Biochemist: A tyrosine on one of the target's helices stands out at this site, with a glutamate about a turn away. The target is an HTH arsR-type domain-containing protein from Methanocorpusculaceae, possibly just one domain of it, and the binder is a nanobody.

The target sequence is MTEQIFKALGDATRLRIVALLMQRELCVCEVMDCLDLSQPNASRHLTILKNAGVLSGRKQAQWAYYKISETFPEELYQYLSKTAPEIPGYAAAIERLHNSTAAEKCGCTHEEKKS

The starting nanobody is QVQLVESGGGLVQAGGSLRLSCAASGRASRSALMGWFRQAPGKEREIVGAILNVGGLTYYADSVRGRVTISRDYAQNTVYLQMNSLKPEDTAVYYCAAAKSVKYLWKLPESDFDYWGQGTQVTVSS

Predicted structure:
């Protein structure tokens, strides 16, 4: 469990994915766009992170969406939030997220309702 | 259940300084963005500034630029608003707010913020 989390986070691409998802929930197309990944590669990394309990996934219509799992340890979450700027490629990935049109091109939407 | 708790408001003389605190708990603790708004009597509520949770990038409204600093204590999950060189026109109720996610770093409408504190009064006497 803890070992699985650290193994999943021991990869530069997966750390970048986590840093993006700490900004908001993303669909696979948005992850691909922000990190310049192929769909198979992005899906593989997302699956590794989900199986380790770092991410949770949901489906809406035909699209898979990912967010940081609510069961992810809070102390690790706060540590990664503080240290994310040290991740190589973080600034570029966040800038691309900020300017991404991938959701519109893929047709994935973010329907988050205030409760 | 209260998710954001402000503190540190009060009366201060013009030219003085004041630090507001906002402690986040529950679902607000993982908000992507935390910020400060203020509402002066008879005016619409306006943004003062905001800080991203990840990496701590800050934004400040032009009306307060250079006089305020927003910072975050990750261990305490607390955001601070340090206000210096206070003017009577800074008198307002100050609200802490948090957004679960950020769509645009340069657009921060009130509708993007999901959690709100109850507000703390800041009064700047001349």
């Amino acid at each position: 469990m803890t070992e699985q989390i650290f193994k999943a986070l021991g990869d530069a691409t997966r750390l970048r994915i986590v840093a993006l998802l700490m900004q908001r929930e993303l669909c696979v197309c948005e992850v691909m766009d922000c990190l310049d990944l192929s769909q198979p590669n992005a899906s593989r990394h997302l699956t590794i992170l989900k199986n380790a309990g770092v991410l949770s996934g949901r489906k809406q219509a035909q699209w898979a969406y990912y967010k940081i799992s609510e069961t992810f340890p809070e102390e690790l979450y706060q540590y990664l939030s503080k240290t994310a700027p040290e991740i190589p490629g973080y600034a570029a990935a966040i800038e691309r997220l900020h300017n991404s049109t991938a959701a519109e091109k893929c047709g994935c939407t973010h329907e988050e309702k205030k409760s | 259940q209260v998710q954001l708790v402000e503190s540190g408001g009060g009366l201060v003389q013009a030219g003085g300084s004041l630090r507001l605190s906002c402690a986040a708990s529950g679902r607000a603790s993982r908000s992507a963005l935390m910020g400060w708004f203020r509402q002066a009597p008879g005016k619409e509520r306006e943004i003062v500034g905001a800080i991203l949770n990840v990496g701590g990038l800050t934004y400040y409204a032009d009306s307060v630029r250079g006089r305020v600093t927003i910072s975050r204590d990750y261990a305490q999950n607390t955001v601070y608003l340090q206000m210096n060189s206070l003017k009577p026109e800074d008198t307002a109720v100050y609200y802490c707010a948090a957004a679960k996610s950020v769509k645009y770093l340069w657009k921060l409408p009130e509708s993007d913020f999901d959690y709100w504190g109850q507000g703390t009064q800041v009064t700047v006497s001349s």

Structural biologist: The structures and binding effects are all model predictions, so experiments might disagree. Numbering is sequential along each chain, with no antibody scheme. That tyrosine is the target's Y77, and the binder's R30 lies against it. CDR1 and CDR2 meet this helix and its neighbours, while CDR3 reaches the target's R24 and H98.

Biochemist: In CDR2, the binder's G55 makes a backbone-to-backbone hydrogen bond with the target's S81. Is G55R likely to strengthen binding?

Structural biologist: No, it probably weakens it. The variant cannot be placed reliably on the target. Glycine lets a backbone approach closely, and a long arginine may not fit there.

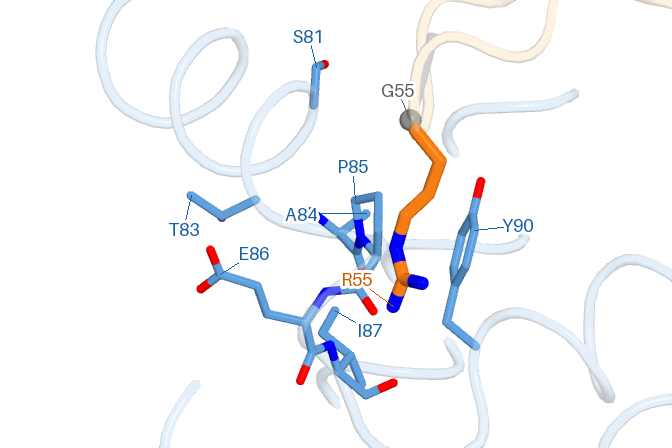
G55R laid onto the earlier pose near the target's S81, P85 and Y90, with the old side chain gray, the new one orange and target residues blue. The close-ups each come from a single predicted structure, whose polar contacts are dashed; the description keeps to bonds found in a majority of the models.

Biochemist: The binder's L52, also in CDR2, only grazes the target's Q23. Does L52M make it stickier?

Structural biologist: No, it is predicted to be about equally sticky, so we keep the starting design. The pose is uncertain, which leaves methionine's contacts unknown. Exchanging similarly sized hydrophobic residues may matter little here.

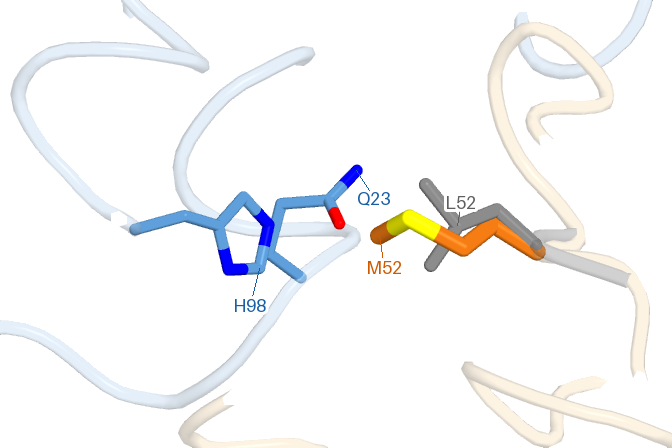
L52M beside the target's Q23 and H98.

Biochemist: In CDR3, S101 rests against the target's R24, V102 brushes Q23 and R24, and F113 has no lasting contact. Any binding benefit from S101N/V102Y/F113Y?

Structural biologist: No predicted benefit, and no harm. Y102 lies against the target's Q23 and hydrogen-bonds to it, and the binder's R72 gains a hydrogen bond to the target's Q78. But N101 only skims R24, E25 and E112, and Y113 stays off the interface. Gains and losses may cancel.

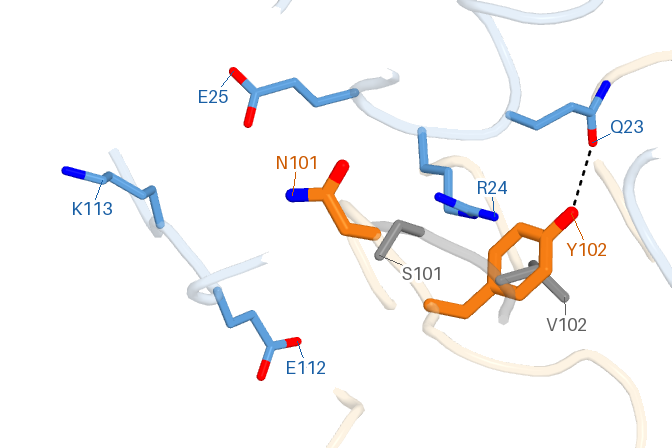
V102Y and S101N near the target's Q23, R24, E25 and E112.

Biochemist: The backbone of S29 in CDR1 hydrogen-bonds to the target's Q78. The binder's N53 lightly touches Y77, Q78 and S81, and its Y104 holds no steady contact. Is S29A/N53Y/Y104V likely to tighten binding?

Structural biologist: No, it probably loosens it, and no dependable pose emerges. A tyrosine at 53 could crowd the target's helix, and alanine removes the hydroxyl at 29, but I cannot separate the mutations.

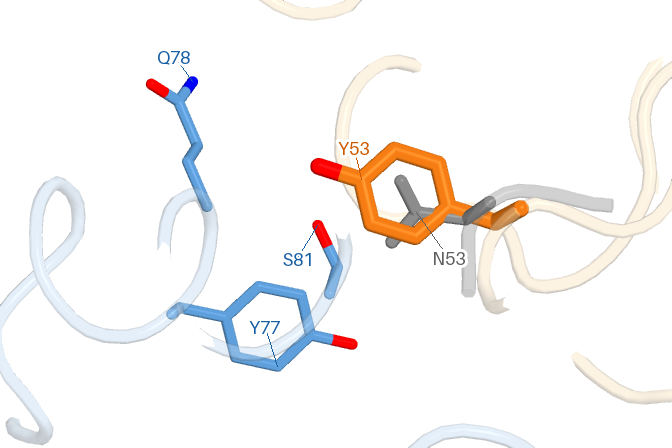
N53Y beside the target's Y77, Q78 and S81.

Biochemist: R30 in CDR1 forms a salt bridge with the target's E74, hydrogen-bonds to the backbone of S69 and F72, and holds Y77 by packing and a bond from its own backbone. In CDR3, L105 leans on the target's H98, while S111 has no regular partner. Does R30K/L105F/S111R make the binder stickier?

Structural biologist: No, less sticky in the prediction, with no clear placement. Lysine keeps the charge but lacks arginine's flat guanidinium group, which can donate hydrogen bonds in several directions. That is a plausible cause, though the other mutations may contribute.

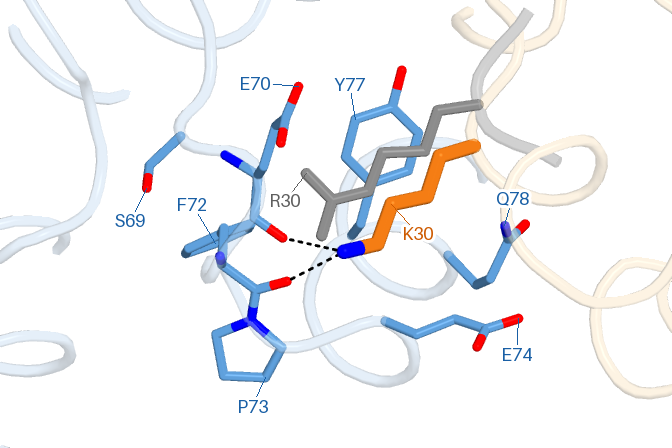
R30K among the target's S69, F72, E74 and Y77.

Biochemist: Take N53 again, at the edge of the target's helix, and S101, against its R24. Add the binder's K100, which just reaches the target's Q23 and K113. Any benefit from N53G/K100R/S101D?

Structural biologist: None. The set is a predicted liability, and its pose is unresolved. Aspartate might seem a natural partner for R24, but the target's acidic E25 and E112 are also close. Glycine at 53 could loosen CDR2 as well. Either explanation is tentative.

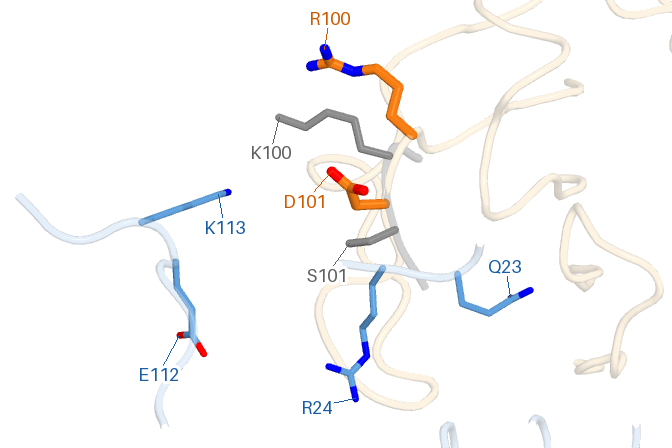
S101D and K100R near the target's Q23, R24, E112 and K113.

Biochemist: The binder's Y104 has no steady hold on the target. Is Y104N alone likely to strengthen binding?

Structural biologist: No, it is probably neutral, and the starting design stays. Asparagine finds no partner either, which suggests the ring contributes little. The binder's S29 gains a hydrogen bond to the target's E74, without a clear payoff.

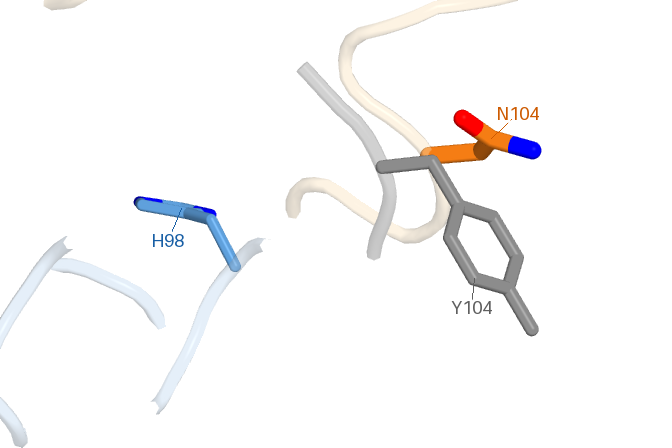
Y104N near the target's H98.

Biochemist: V54 in CDR2 sits against the target's M22, S81 and Y90, and its backbone hydrogen-bonds to Y90. Does V54A make the binder stickier?

Structural biologist: Yes, it is predicted to be stickier, and it becomes the best design so far. Alanine keeps the M22 contact and the bond to Y90, while giving up the packing against S81 and Y90. Branched valine may be a little too bulky for this spot, so a methyl group could let the loop settle more comfortably.

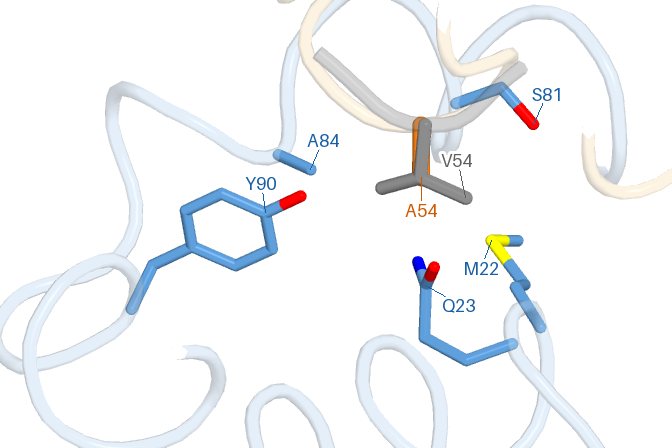
V54A among the target's M22, S81 and Y90.

Biochemist: With V54A in place, the binder's S29 hydrogen-bonds to the target's E74 and, through its backbone, to Q78. Any benefit from S29E?

Structural biologist: None. It is a large predicted liability, and the binder has no convincing pose. Glutamate replaces a small hydrogen-bond donor with a negative charge beside E74. Repulsion is the likely reason, perhaps also disturbing the neighbouring R30 salt bridge.

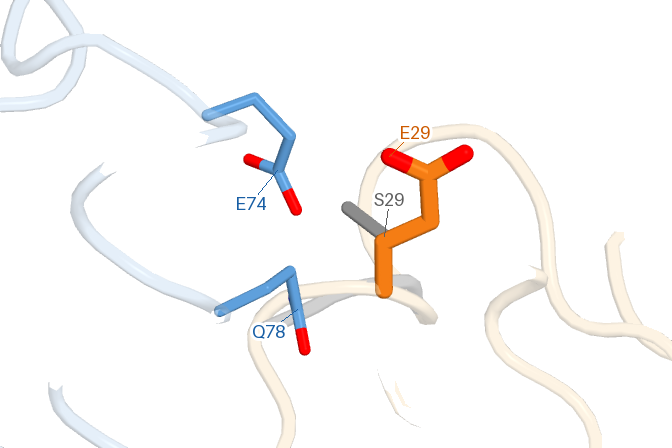
S29E laid onto the earlier pose beside the target's E74 and Q78.

Biochemist: The binder's G55 still pairs its backbone with that of the target's S81. Is G55P likely to strengthen binding?

Structural biologist: No, it probably weakens it greatly, leaving no trustworthy placement. Proline has no backbone NH to donate and restricts the loop's shape. Since arginine also fares poorly, this position seems to need glycine's small size or flexibility.

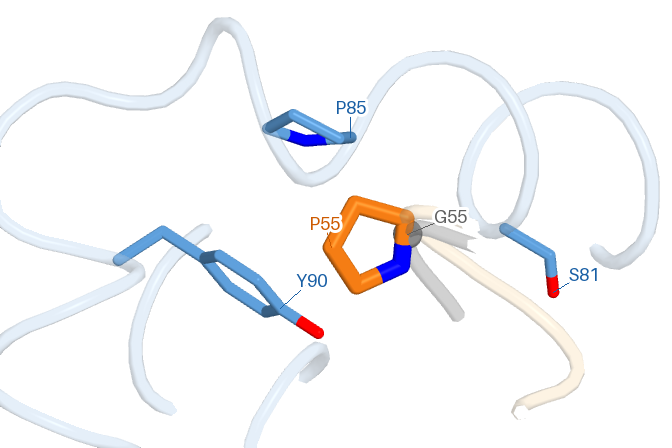
G55P laid onto the earlier pose near the target's S81, P85 and Y90.

Biochemist: In the best design so far, the binder's Y104 brushes the target's H98. Does Y104N add stickiness in this background?

Structural biologist: No, predicted stickiness is about the same, so tyrosine stays. N104 makes no lasting contact, while the binder's V102 comes to rest on H98. So light a touch appears easy to give up.

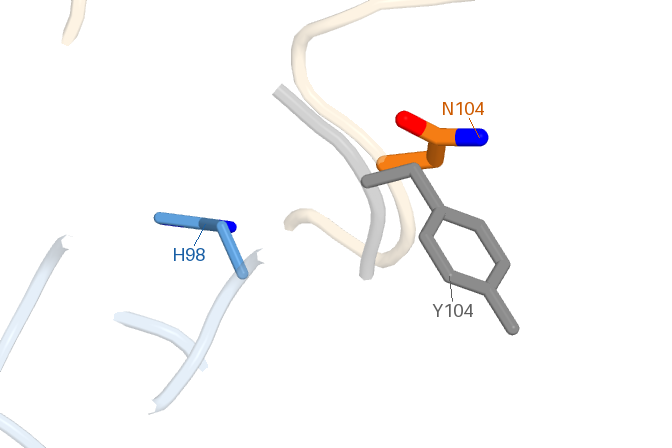
Y104N in the V54A background, near the target's H98.

Biochemist: Next door, the binder's K103 only grazes the target's R24 and H98. Any benefit from K103Y?

Structural biologist: Yes, a predicted benefit, making V54A/K103Y the best design so far. Tyrosine nestles against R24 and against H110, E112 and K113 near the target's C-terminus. Its ring offers these long or flat side chains a broad surface, and removing a positive charge near R24 may also help.

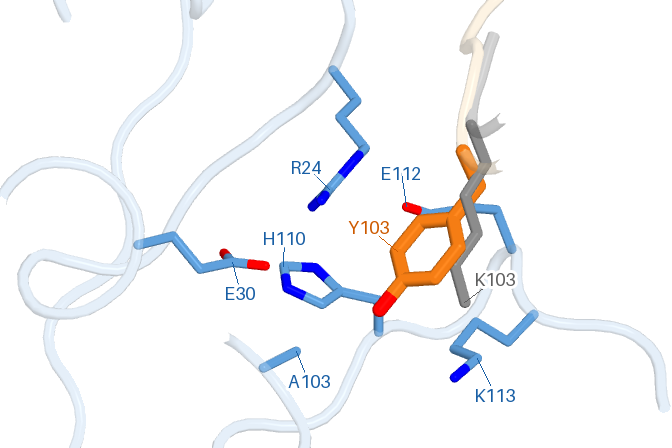
K103Y among the target's R24, H110, E112 and K113.

Biochemist: The binder's R30 still engages the target's S69, F72, E74 and Y77. Its A54 contacts M22 and bonds to Y90, and its S101 lies against R24. Is R30S/A54K/S101Y likely to strengthen binding?

Structural biologist: No, it probably weakens it severely, and the complex cannot be modelled with confidence. Serine has neither arginine's reach nor its charge, lysine adds bulk where a smaller residue was favored, and tyrosine may crowd R24. All are suspects, and none is isolated.

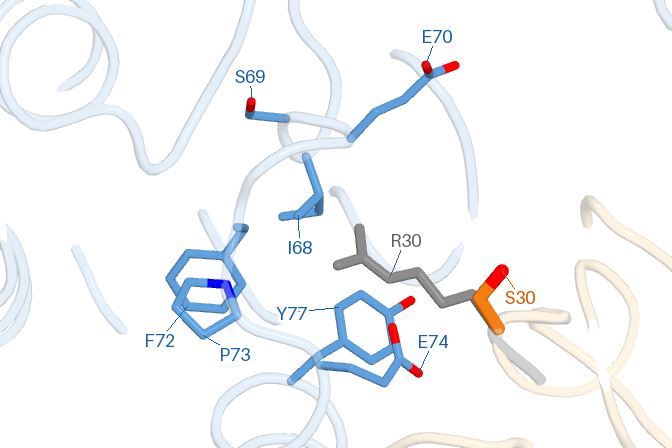
R30S laid onto the earlier pose among the target's S69, F72, E74 and Y77.

Biochemist: The binder's L52 now rests against the target's H98. Does L52M make this version stickier?

Structural biologist: No, it is again predicted to be about equally sticky, and it is not kept. Methionine brushes the target's Q23, Y90, I94 and H98 without settling firmly. Its flexibility may trade one snug contact for looser ones.

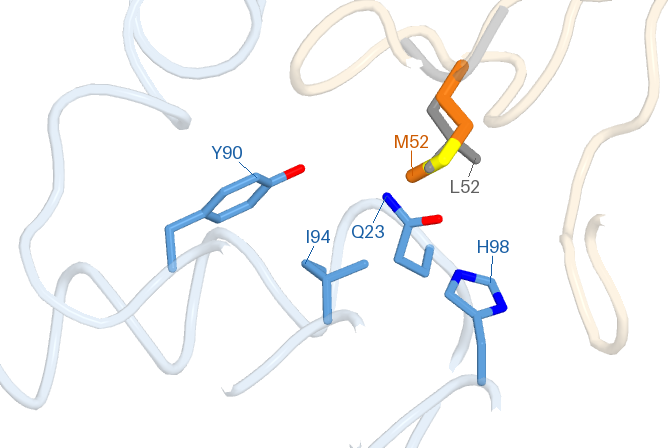
L52M near the target's Q23, Y90, I94 and H98.

Biochemist: L52 still leans on the target's H98, then. L57 in CDR2 has no steady contact, and S111 in CDR3 just touches the target's K114. Any benefit from L52M/L57G/S111N?

Structural biologist: Yes, a predicted benefit, and all three mutations are kept. M52 lies against H98, while G57 and N111 make no persistent contact. CDR2 rearranges its hydrogen bonds: the binder's N53 now bonds to the target's S81 and, through its backbone, to Q23. The backbone of A54 gains a bond to S81 as G55 loses its own. L52M alone was neutral, so the other mutations or the combination probably matter. Glycine at 57 might let the loop adjust, but the contacts do not establish the cause.

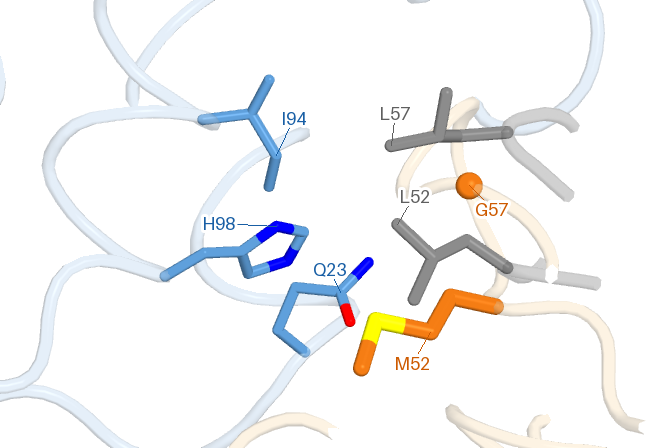
L52M and L57G near the target's Q23, I94 and H98.

Biochemist: Which design is best overall?

Structural biologist: That one, carrying L52M/V54A/L57G/K103Y/S111N. It is predicted to bind far better than the starting nanobody, although confidence in its interface is moderate.

Its sequence is QVQLVESGGGLVQAGGSLRLSCAASGRASRSALMGWFRQAPGKEREIVGAIMNAGGGTYYADSVRGRVTISRDYAQNTVYLQMNSLKPEDTAVYYCAAAKSVYYLWKLPENDFDYWGQGTQVTVSS

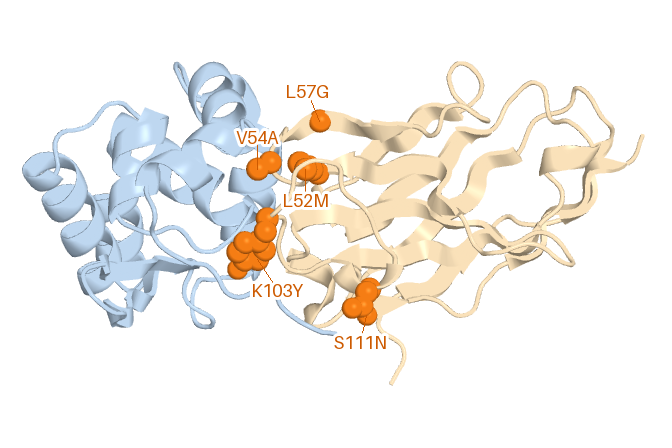
The final complex, with the target pale blue, the binder pale orange and the side chains that differ from the start as orange spheres.

Biochemist: What does this target want from a binder?

Structural biologist: In CDR1, the predictions favor arginine at 30, reaching the target's E74, Y77 and the backbone of S69 and F72. Beside it they favor a small hydrogen-bond donor such as S29, while A32 meets the target's Q23. In CDR2, they favor a compact loop, with N53 bonding to Q23 and S81, alanine at 54 against M22, and glycine at 55. Leucine or methionine at 52 joins L105 against the target's H98. The framework adds support, with the binder's Y74 against S81 and K82 and its N77 bonding to Q78.

In CDR3, the predictions favor an aromatic residue at 103 against the target's R24 and H110, with S101 and the backbone of V102 engaging the same region. Position 104 appears tolerant, though its tyrosine ends up against E112. The modelled results argue against an acid at 29, extra bulk at 54, and arginine or proline at 55. They also discourage replacing R30, although that was only tried alongside other mutations.